# Nanobody changes against a Parvarchaeum MIP18 family-like protein

A glutamate, set beside a proline in a surface loop, stood out in this site on the MIP18 family-like domain-containing protein from Parvarchaeum. All structures and outcomes here came from computational prediction, and none was measured in a lab.

Target sequence: MEIKVKEEDVIKGLKQCYDPEIPANIYDLGLVYKIEINGTEVNIVMTLTSPFCPVTDYLVEDIRGKVMDFSGATKVNIDITFDPPWTKDNMTDEARAELGI

Starting nanobody (VHH): QVQLQESGGGLVQAGGSLRLSCAASGTISRILAMGWYRQAPGKEREFVAAIDIGGKTKYADSVKGRFTISRDNAKNTVYLQMNSLKPEDTAVYYCAVYTFDRRRNRFPVYWGQGTQVTVSS

This is the structural model for those sequences.
Amino acid sequence: MEIKVKEEDVIKGLKQCYDPEIPANIYDLGLVYKIEINGTEVNIVMTLTSPFCPVTDYLVEDIRGKVMDFSGATKVNIDITFDPPWTKDNMTDEARAELGI
Amino acid sequence: QVQLQESGGGLVQAGGSLRLSCAASGTISRILAMGWYRQAPGKEREFVAAIDIGGKTKYADSVKGRFTISRDNAKNTVYLQMNSLKPEDTAVYYCAVYTFDRRRNRFPVYWGQGTQVTVSS
């Protein structure tokens, strides 16, 4: 059986990962800027709600594991950027409703 | 679950010093980092300082050279030594404790109730 990485399965993995400070998943928070799939390799460009997050490495490893588990990807590369910076306007309507804003 | 007890705030003259403490207790899974944020009236909460489990520190530019963060791992306690205090340091200071919840595979942060620091001119 061939494993075919689908963006929808990558997104399912991302939705299992939560921001340490804001109780919503990183995808619905609008932290994910780009998802690129090359065969079984996934490249993710994303940001954080704060550049001062002291647990970034742990969060990155959690994201890698969840994306691999849900999508079948054999390699996940995560690039953290703060350009553009994240703002609350990046959130989905679902995230806003869940947070009561 | 996790309880945070902050202490050390108060009123101080400009140029003075204060030392904040935050002790974490309760059902604590794994502490990855501890830190301090502050919020002045009418402003958003801003980062002050953090220290991770390996002892690596981070500071906001506005406090570098004046504030020192440290921790006592045996007591699950973080300290913030605040020297050369300025009126613009006046704020409610909040302890933040970053953990790993293995059961839920999440990285929750816990917040203290806040302690007031007032620096008069």

Numbering ran sequentially along each chain, without an antibody scheme. On the target, the glutamate was E21, sharing its loop with Y18 and P20. A second loop held F52, P54 and V55, and a helix carried Y58, L59, D62 and K66. Each mutant was made from and compared with the reference, meaning the best design so far.

## K58V and V109M

Binder K58 in CDR2 hydrogen-bonded to the backbone of target C53. V109 in CDR3 touched target P20 and E21 and shared a backbone hydrogen bond with P20. The mutant scored about level with the reference and was not kept. V58 met target F52, while M109 retained the packing without the backbone bond. Binder F107 gained target P20 and Y98 lost both P20 and E21, so gains may have offset losses.

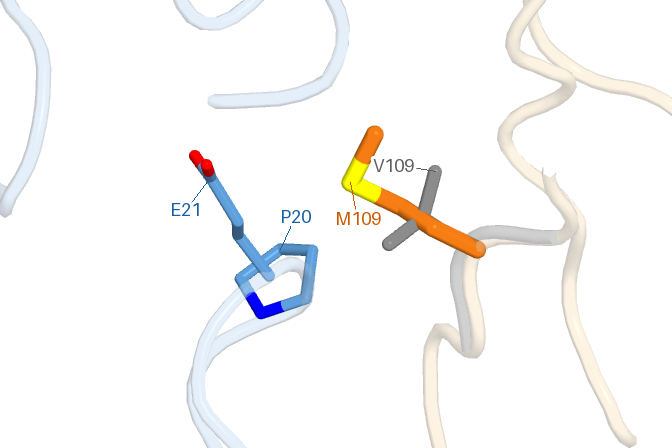
V109M beside target P20 and E21, with the old side chain gray, the new one orange and target residues blue. These views use one predicted model apiece and draw its polar contacts as dashes; only those that persist from model to model count as bonds in the text.

## Y98Q and V109L

Binder Y98 in CDR3 spanned both target loops, touching P20, P54 and V55 and hydrogen-bonding to E21, while V109 lay against P20 and E21. This pair scored far below the reference. No reliable binding pose emerged. Glutamine probably could not replace the broad ring, though leucine may have contributed.

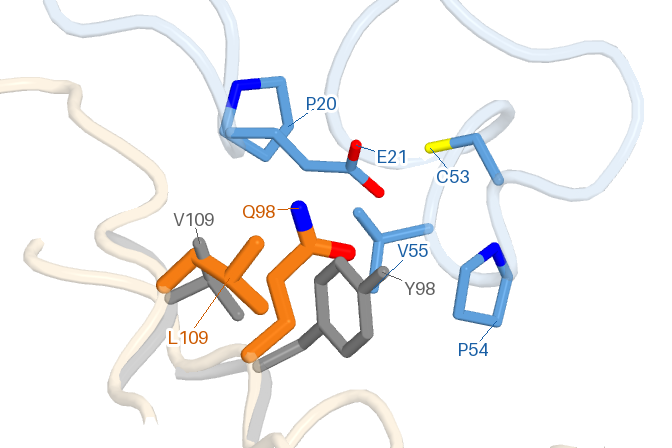
Y98Q and V109L laid onto the reference pose, with target P20, E21, P54 and V55.

## L32V and R106L

In CDR1, L32 rested on target V55 and Y58; in CDR3, R106 leaned on target Y18. The mutant scored below the reference, and its placement was uncertain. Valine's shorter reach or the loss of arginine beside an aromatic ring could have been responsible.

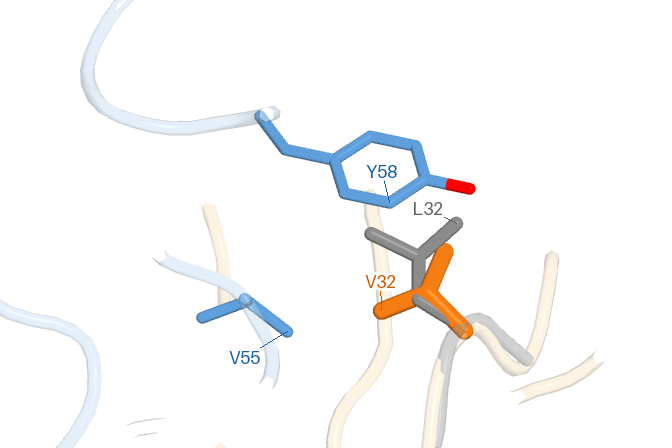
L32V with target V55 and Y58.

## L32G and D52G

Glycines replaced binder L32, which touched target V55 and Y58, and CDR2 residue D52, which grazed target P54. The result scored far below the reference, with no dependable pose. Stripping the side chains plausibly removed hydrophobic packing and loosened both binder loops.

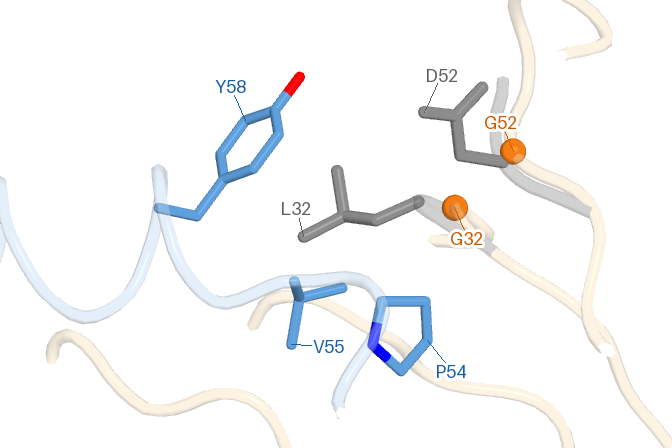
L32G and D52G laid onto the reference pose, with target P54, V55 and Y58.

## Y98K and N105E

Both changes fell in CDR3, where Y98 bridged the target loops and N105 hydrogen-bonded to target D62. Together they scored far below the reference. The complex could not be modelled confidently. Lysine may have suited the nonpolar proline and valine patch poorly, and glutamate may have repelled target D62.

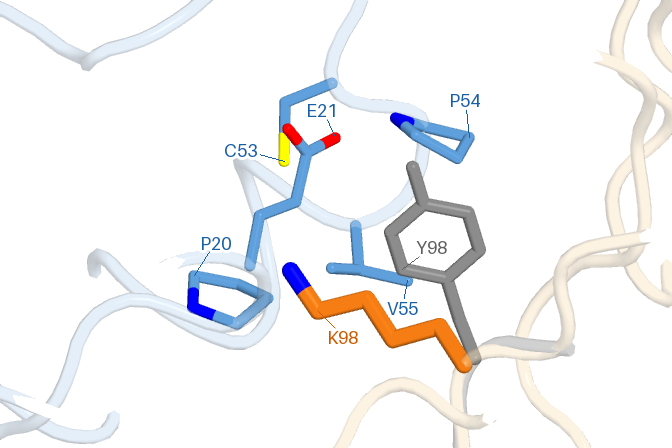
Y98K laid onto the reference pose, with target P20, E21, P54 and V55.

## Y98E and V109T

Binder Y98 and V109, which both contacted target P20 and E21, became glutamate and threonine. This mutant scored far below the reference and lacked a trustworthy pose. An acid near target E21 was a likely liability, as was a hydroxyl where valine had supplied nonpolar contact.

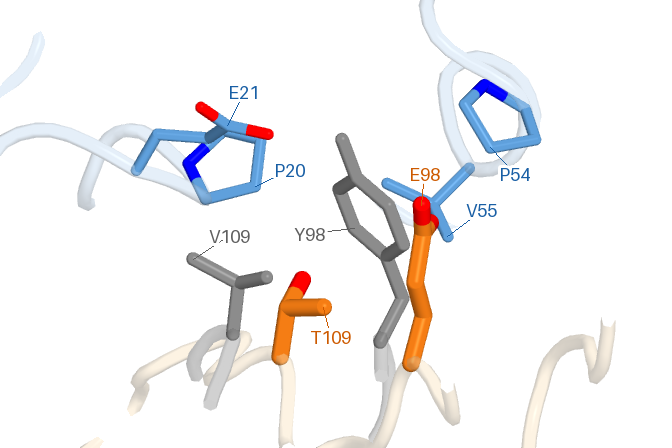
Y98E and V109T with target P20, E21, P54 and V55.

## A33G and K58H

A33 in CDR1 sat against target P54, and binder K58 reached the backbone of target C53. Changing them gave a design that scored below the reference. Neither new residue held a steady contact, and binder Y98 lost target P20. Glycine lacked alanine's methyl group and histidine lacked lysine's reach, which probably left the second target loop less well held.

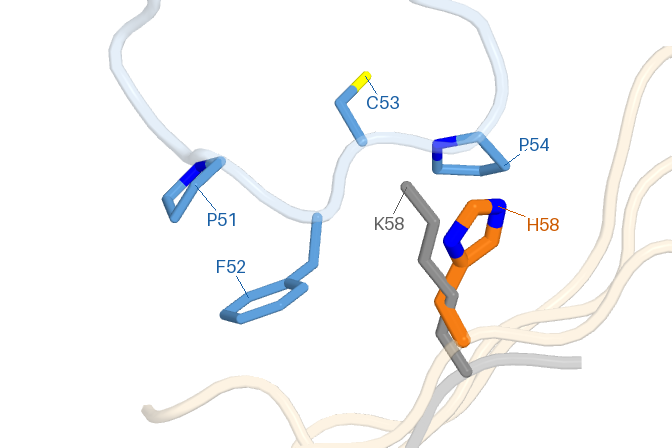
K58H with target F52, C53 and P54.

## N105Y and F107N

These CDR3 positions faced the target helix, N105 bonding to D62 and F107 lying against Y58 and D62. The mutant scored below the reference. Y105 touched target K66, and N107 touched target P20 and Y58. Binder Y98 and F100 added packing on target E21 and Y58, respectively. Those contacts apparently did not repay the loss of a hydrophobic side chain at 107 or of the hydrogen bond from 105.

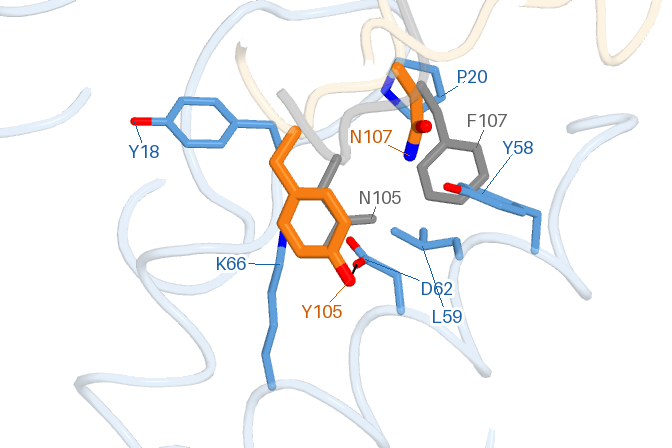
F107N and N105Y with target P20, Y58, D62 and K66.

## R106K and V109Y

Binder R106 lay along target Y18, and V109 sat close enough to target P20 to pair backbones. The combination scored far below the reference, yielding no convincing pose. Tyrosine's rigid ring may have crowded a spot that had accepted flexible methionine, but the lysine's effect could not be separated.

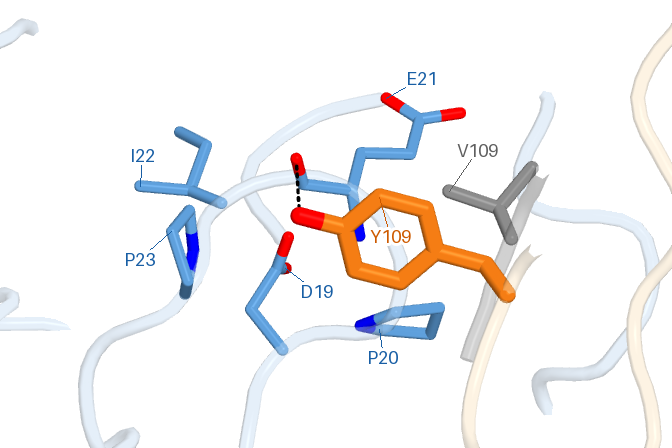
V109Y beside the target loop from D19 to P23.

## D52L and K58Q

In CDR2, D52 only brushed target P54, while K58 bonded to the backbone of target C53. The mutant scored above the reference and replaced it, carrying both changes forward. L52 still made only marginal contact, and Q58 settled against target P54.

Elsewhere, binder Y37 and Y98 gave up their hydrogen bonds to target E21, which formed a salt bridge with framework R45. Y37 bonded instead to the backbone of target F52, and binder F107 reached target L59. Removing two charges near a nonpolar loop may have let the nanobody seat more favorably.

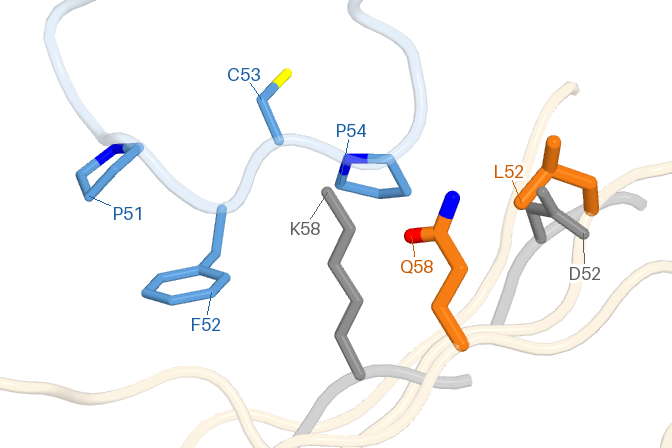
K58Q and D52L with target F52, C53 and P54.

## Y98F and R106E

Binder Y98 now touched target P20, P54 and V55, and R106 both packed against and hydrogen-bonded to target Y18. This pair scored far below the reference. No pose was reliable. Since phenylalanine preserved the ring, the charge reversal near an acidic target loop was a plausible cause, although the missing hydroxyl could also have mattered.

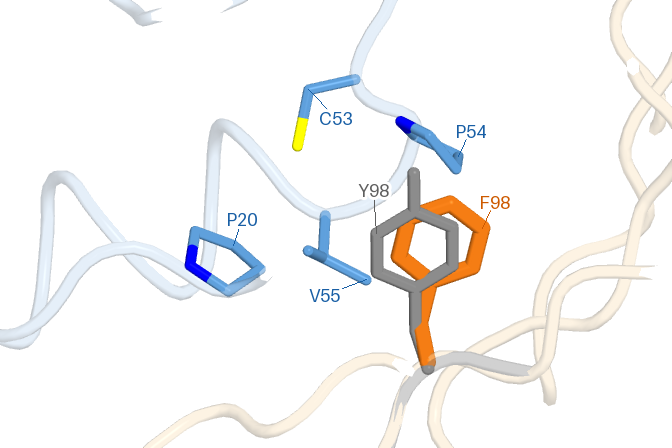
Y98F laid onto the reference pose, with target P20, P54 and V55.

## L52D and Q58R

Binder L52, at the edge of target P54, reverted to aspartate, while Q58, resting on that proline, became arginine. The mutant scored below the reference. D52 had no stable contact, R58 bonded to the backbone of target C53, and binder Y98 regained its bond to target E21. Binder Y37 lost its bond to target F52, and F107 lost target L59. Restoring the charges seemed to restore part of the starting arrangement.

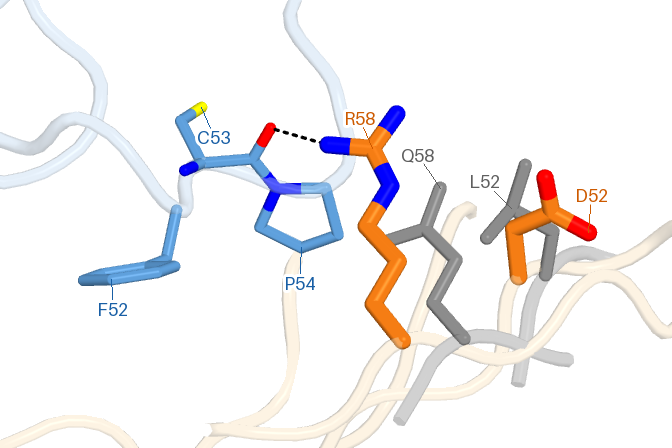
Q58R and L52D with target F52, C53 and P54.

## L52D and Q58G

The same two binder residues beside target P54 became aspartate and glycine. This version scored far below the reference. Neither held the target steadily, the salt bridge from binder R45 disappeared, and F107 traded target L59 for P20. Only position 58 differed from the preceding mutant, suggesting that a side chain there helped support the interface.

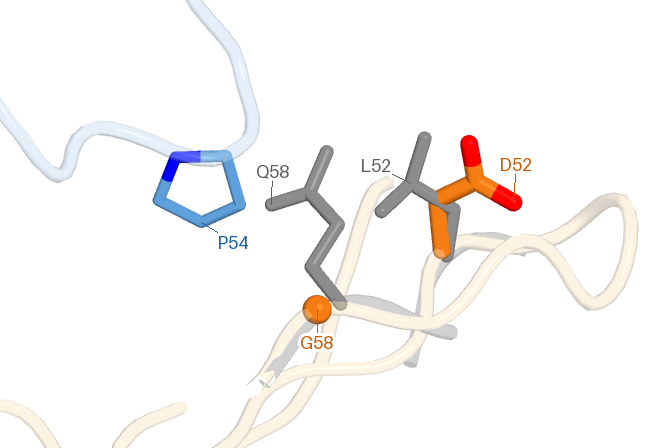
Q58G and L52D with target P54.

## A33P and F107P

Prolines replaced binder A33, which touched target P54, and F107, which covered target Y58, L59 and D62. The design scored far below the reference and could not be placed with confidence. Proline restricts the backbone and removes its amide hydrogen, so either change might have distorted its loop.

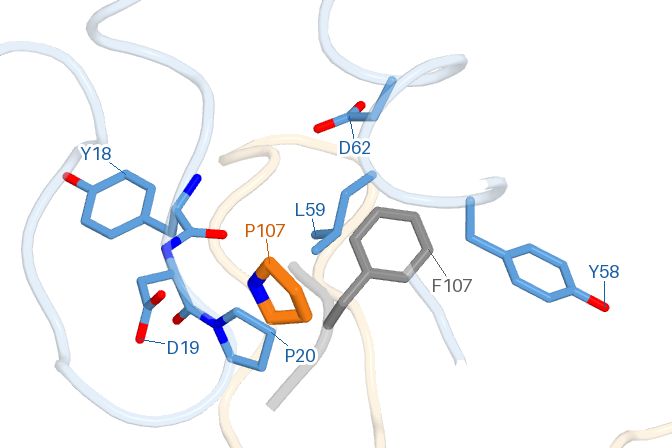
F107P laid onto the reference pose, with target P20, Y58, L59 and D62.

## L32W and Q58R

Binder L32 fitted against target V55 and Y58, and Q58 against target P54. With both enlarged, the mutant scored far below the reference. Its pose remained unresolved. Arginine had been compatible with a defined pose earlier, so tryptophan's bulk was the likelier problem.

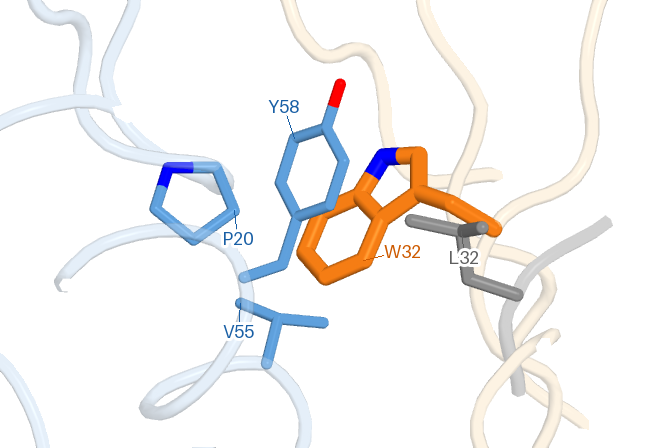
L32W with target P20, V55 and Y58.

## G54D and P108K

G54 in CDR2 had no lasting target contact, and P108 in CDR3 skimmed target P20. The mutant scored above the reference, so both changes were kept. The new residues were just as peripheral. Binder N105 gained a backbone hydrogen bond to target K66 and F107 gained target P20, while L32 lost target V55 and R106 lost its bond to target Y18. CDR3 may have shifted, but the contacts did not clearly explain the improvement.

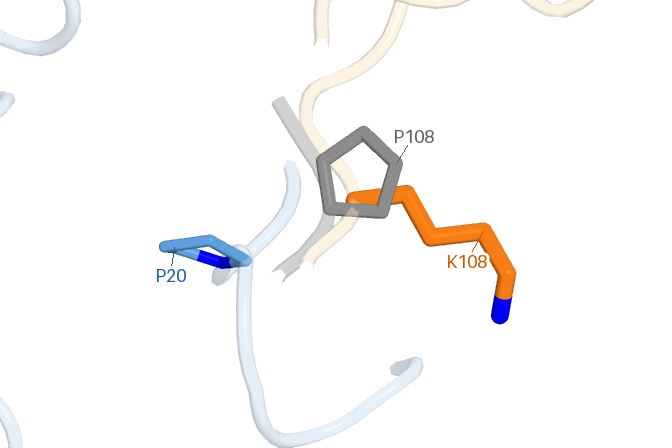
P108K beside target P20.

## F100I and V109P

F100 in CDR3 lightly touched target D62, while V109 held its backbone bond to target P20. These changes scored far below the reference, leaving no credible pose. Proline cannot donate a backbone hydrogen bond and may also have bent the loop, since losing that bond had been tolerated with methionine. The isoleucine's share was unknown.

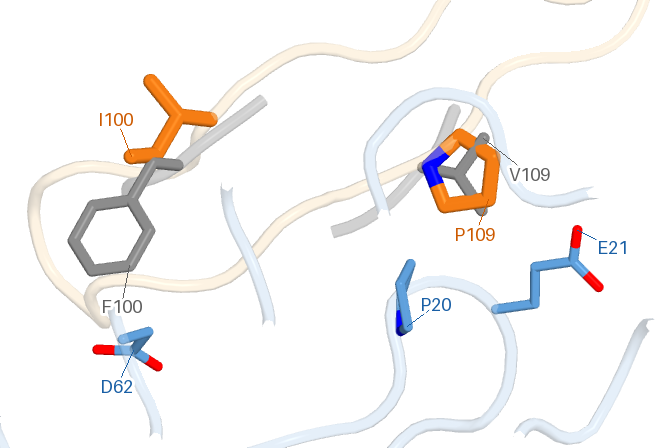
V109P and F100I with target P20, E21 and D62.

## F100Y and F107I

Binder F100 lay at the fringe of target D62, and F107 contacted target P20, Y58, L59 and D62. This mutant scored above the reference, and both changes were retained. Y100 remained marginal, I107 kept all those partners except D62, and framework W111 gained a hydrogen bond to target E21. Isoleucine may have matched the nonpolar patch more neatly, though neither change was tested alone.

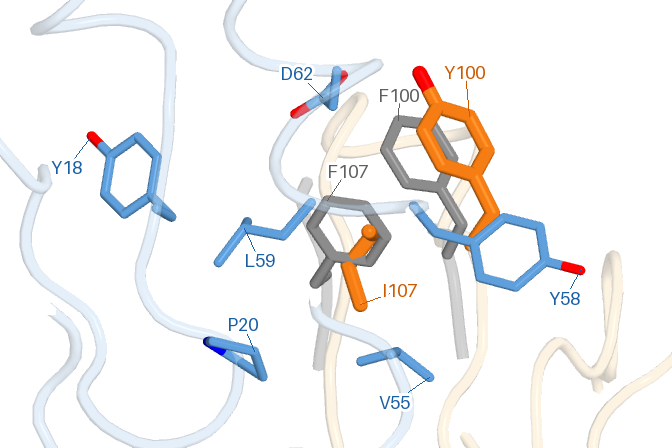
F107I and F100Y with target P20, Y58, L59 and D62.

## The resulting design

The best design overall carried D52L, G54D, K58Q, F100Y, F107I and P108K. It scored far above the start, with a confidently predicted interface.

Final sequence: QVQLQESGGGLVQAGGSLRLSCAASGTISRILAMGWYRQAPGKEREFVAAILIDGKTQYADSVKGRFTISRDNAKNTVYLQMNSLKPEDTAVYYCAVYTYDRRRNRIKVYWGQGTQVTVSS

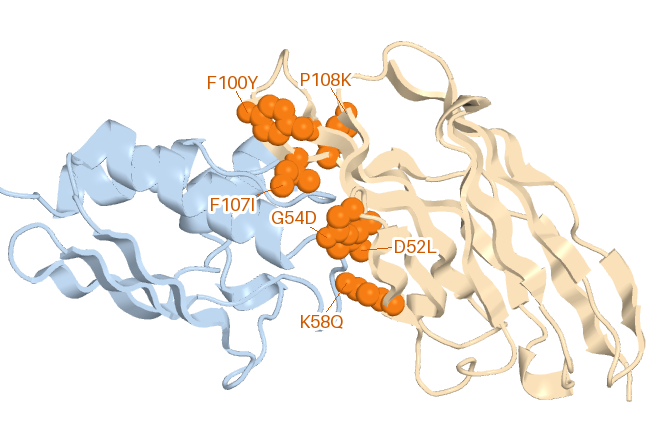
The final complex, with the target pale blue, the binder pale orange and side chains differing from the start as orange spheres.

## What the predictions favored

The predictions favored a hydrophobic CDR3 core. Binder Y98 laid its ring across target P20, P54 and V55, and every mutant replacing it scored far below the reference, though always alongside a second change. Position 107 suited a nonpolar side chain such as isoleucine against target P20, Y58 and L59. Compact V109 paired backbones with target P20, R106 covered target Y18, and the backbone of N105 reached target K66.

Around that core, framework R45 and W111 gave target E21 a positive charge and a hydrogen-bond donor. Binder F47, A50 and Q58 covered target F52 and P54, with uncharged leucine and glutamine the preferred pair at binder positions 52 and 58. Medium-sized aliphatic L32 and I53 met target Y58.

The paired changes argued against glycine at binder positions 32, 33 or 58, proline at 33, 107 or 109, large rings at 32 or 109, and glutamate at 98, 105 or 106, facing an already acidic site.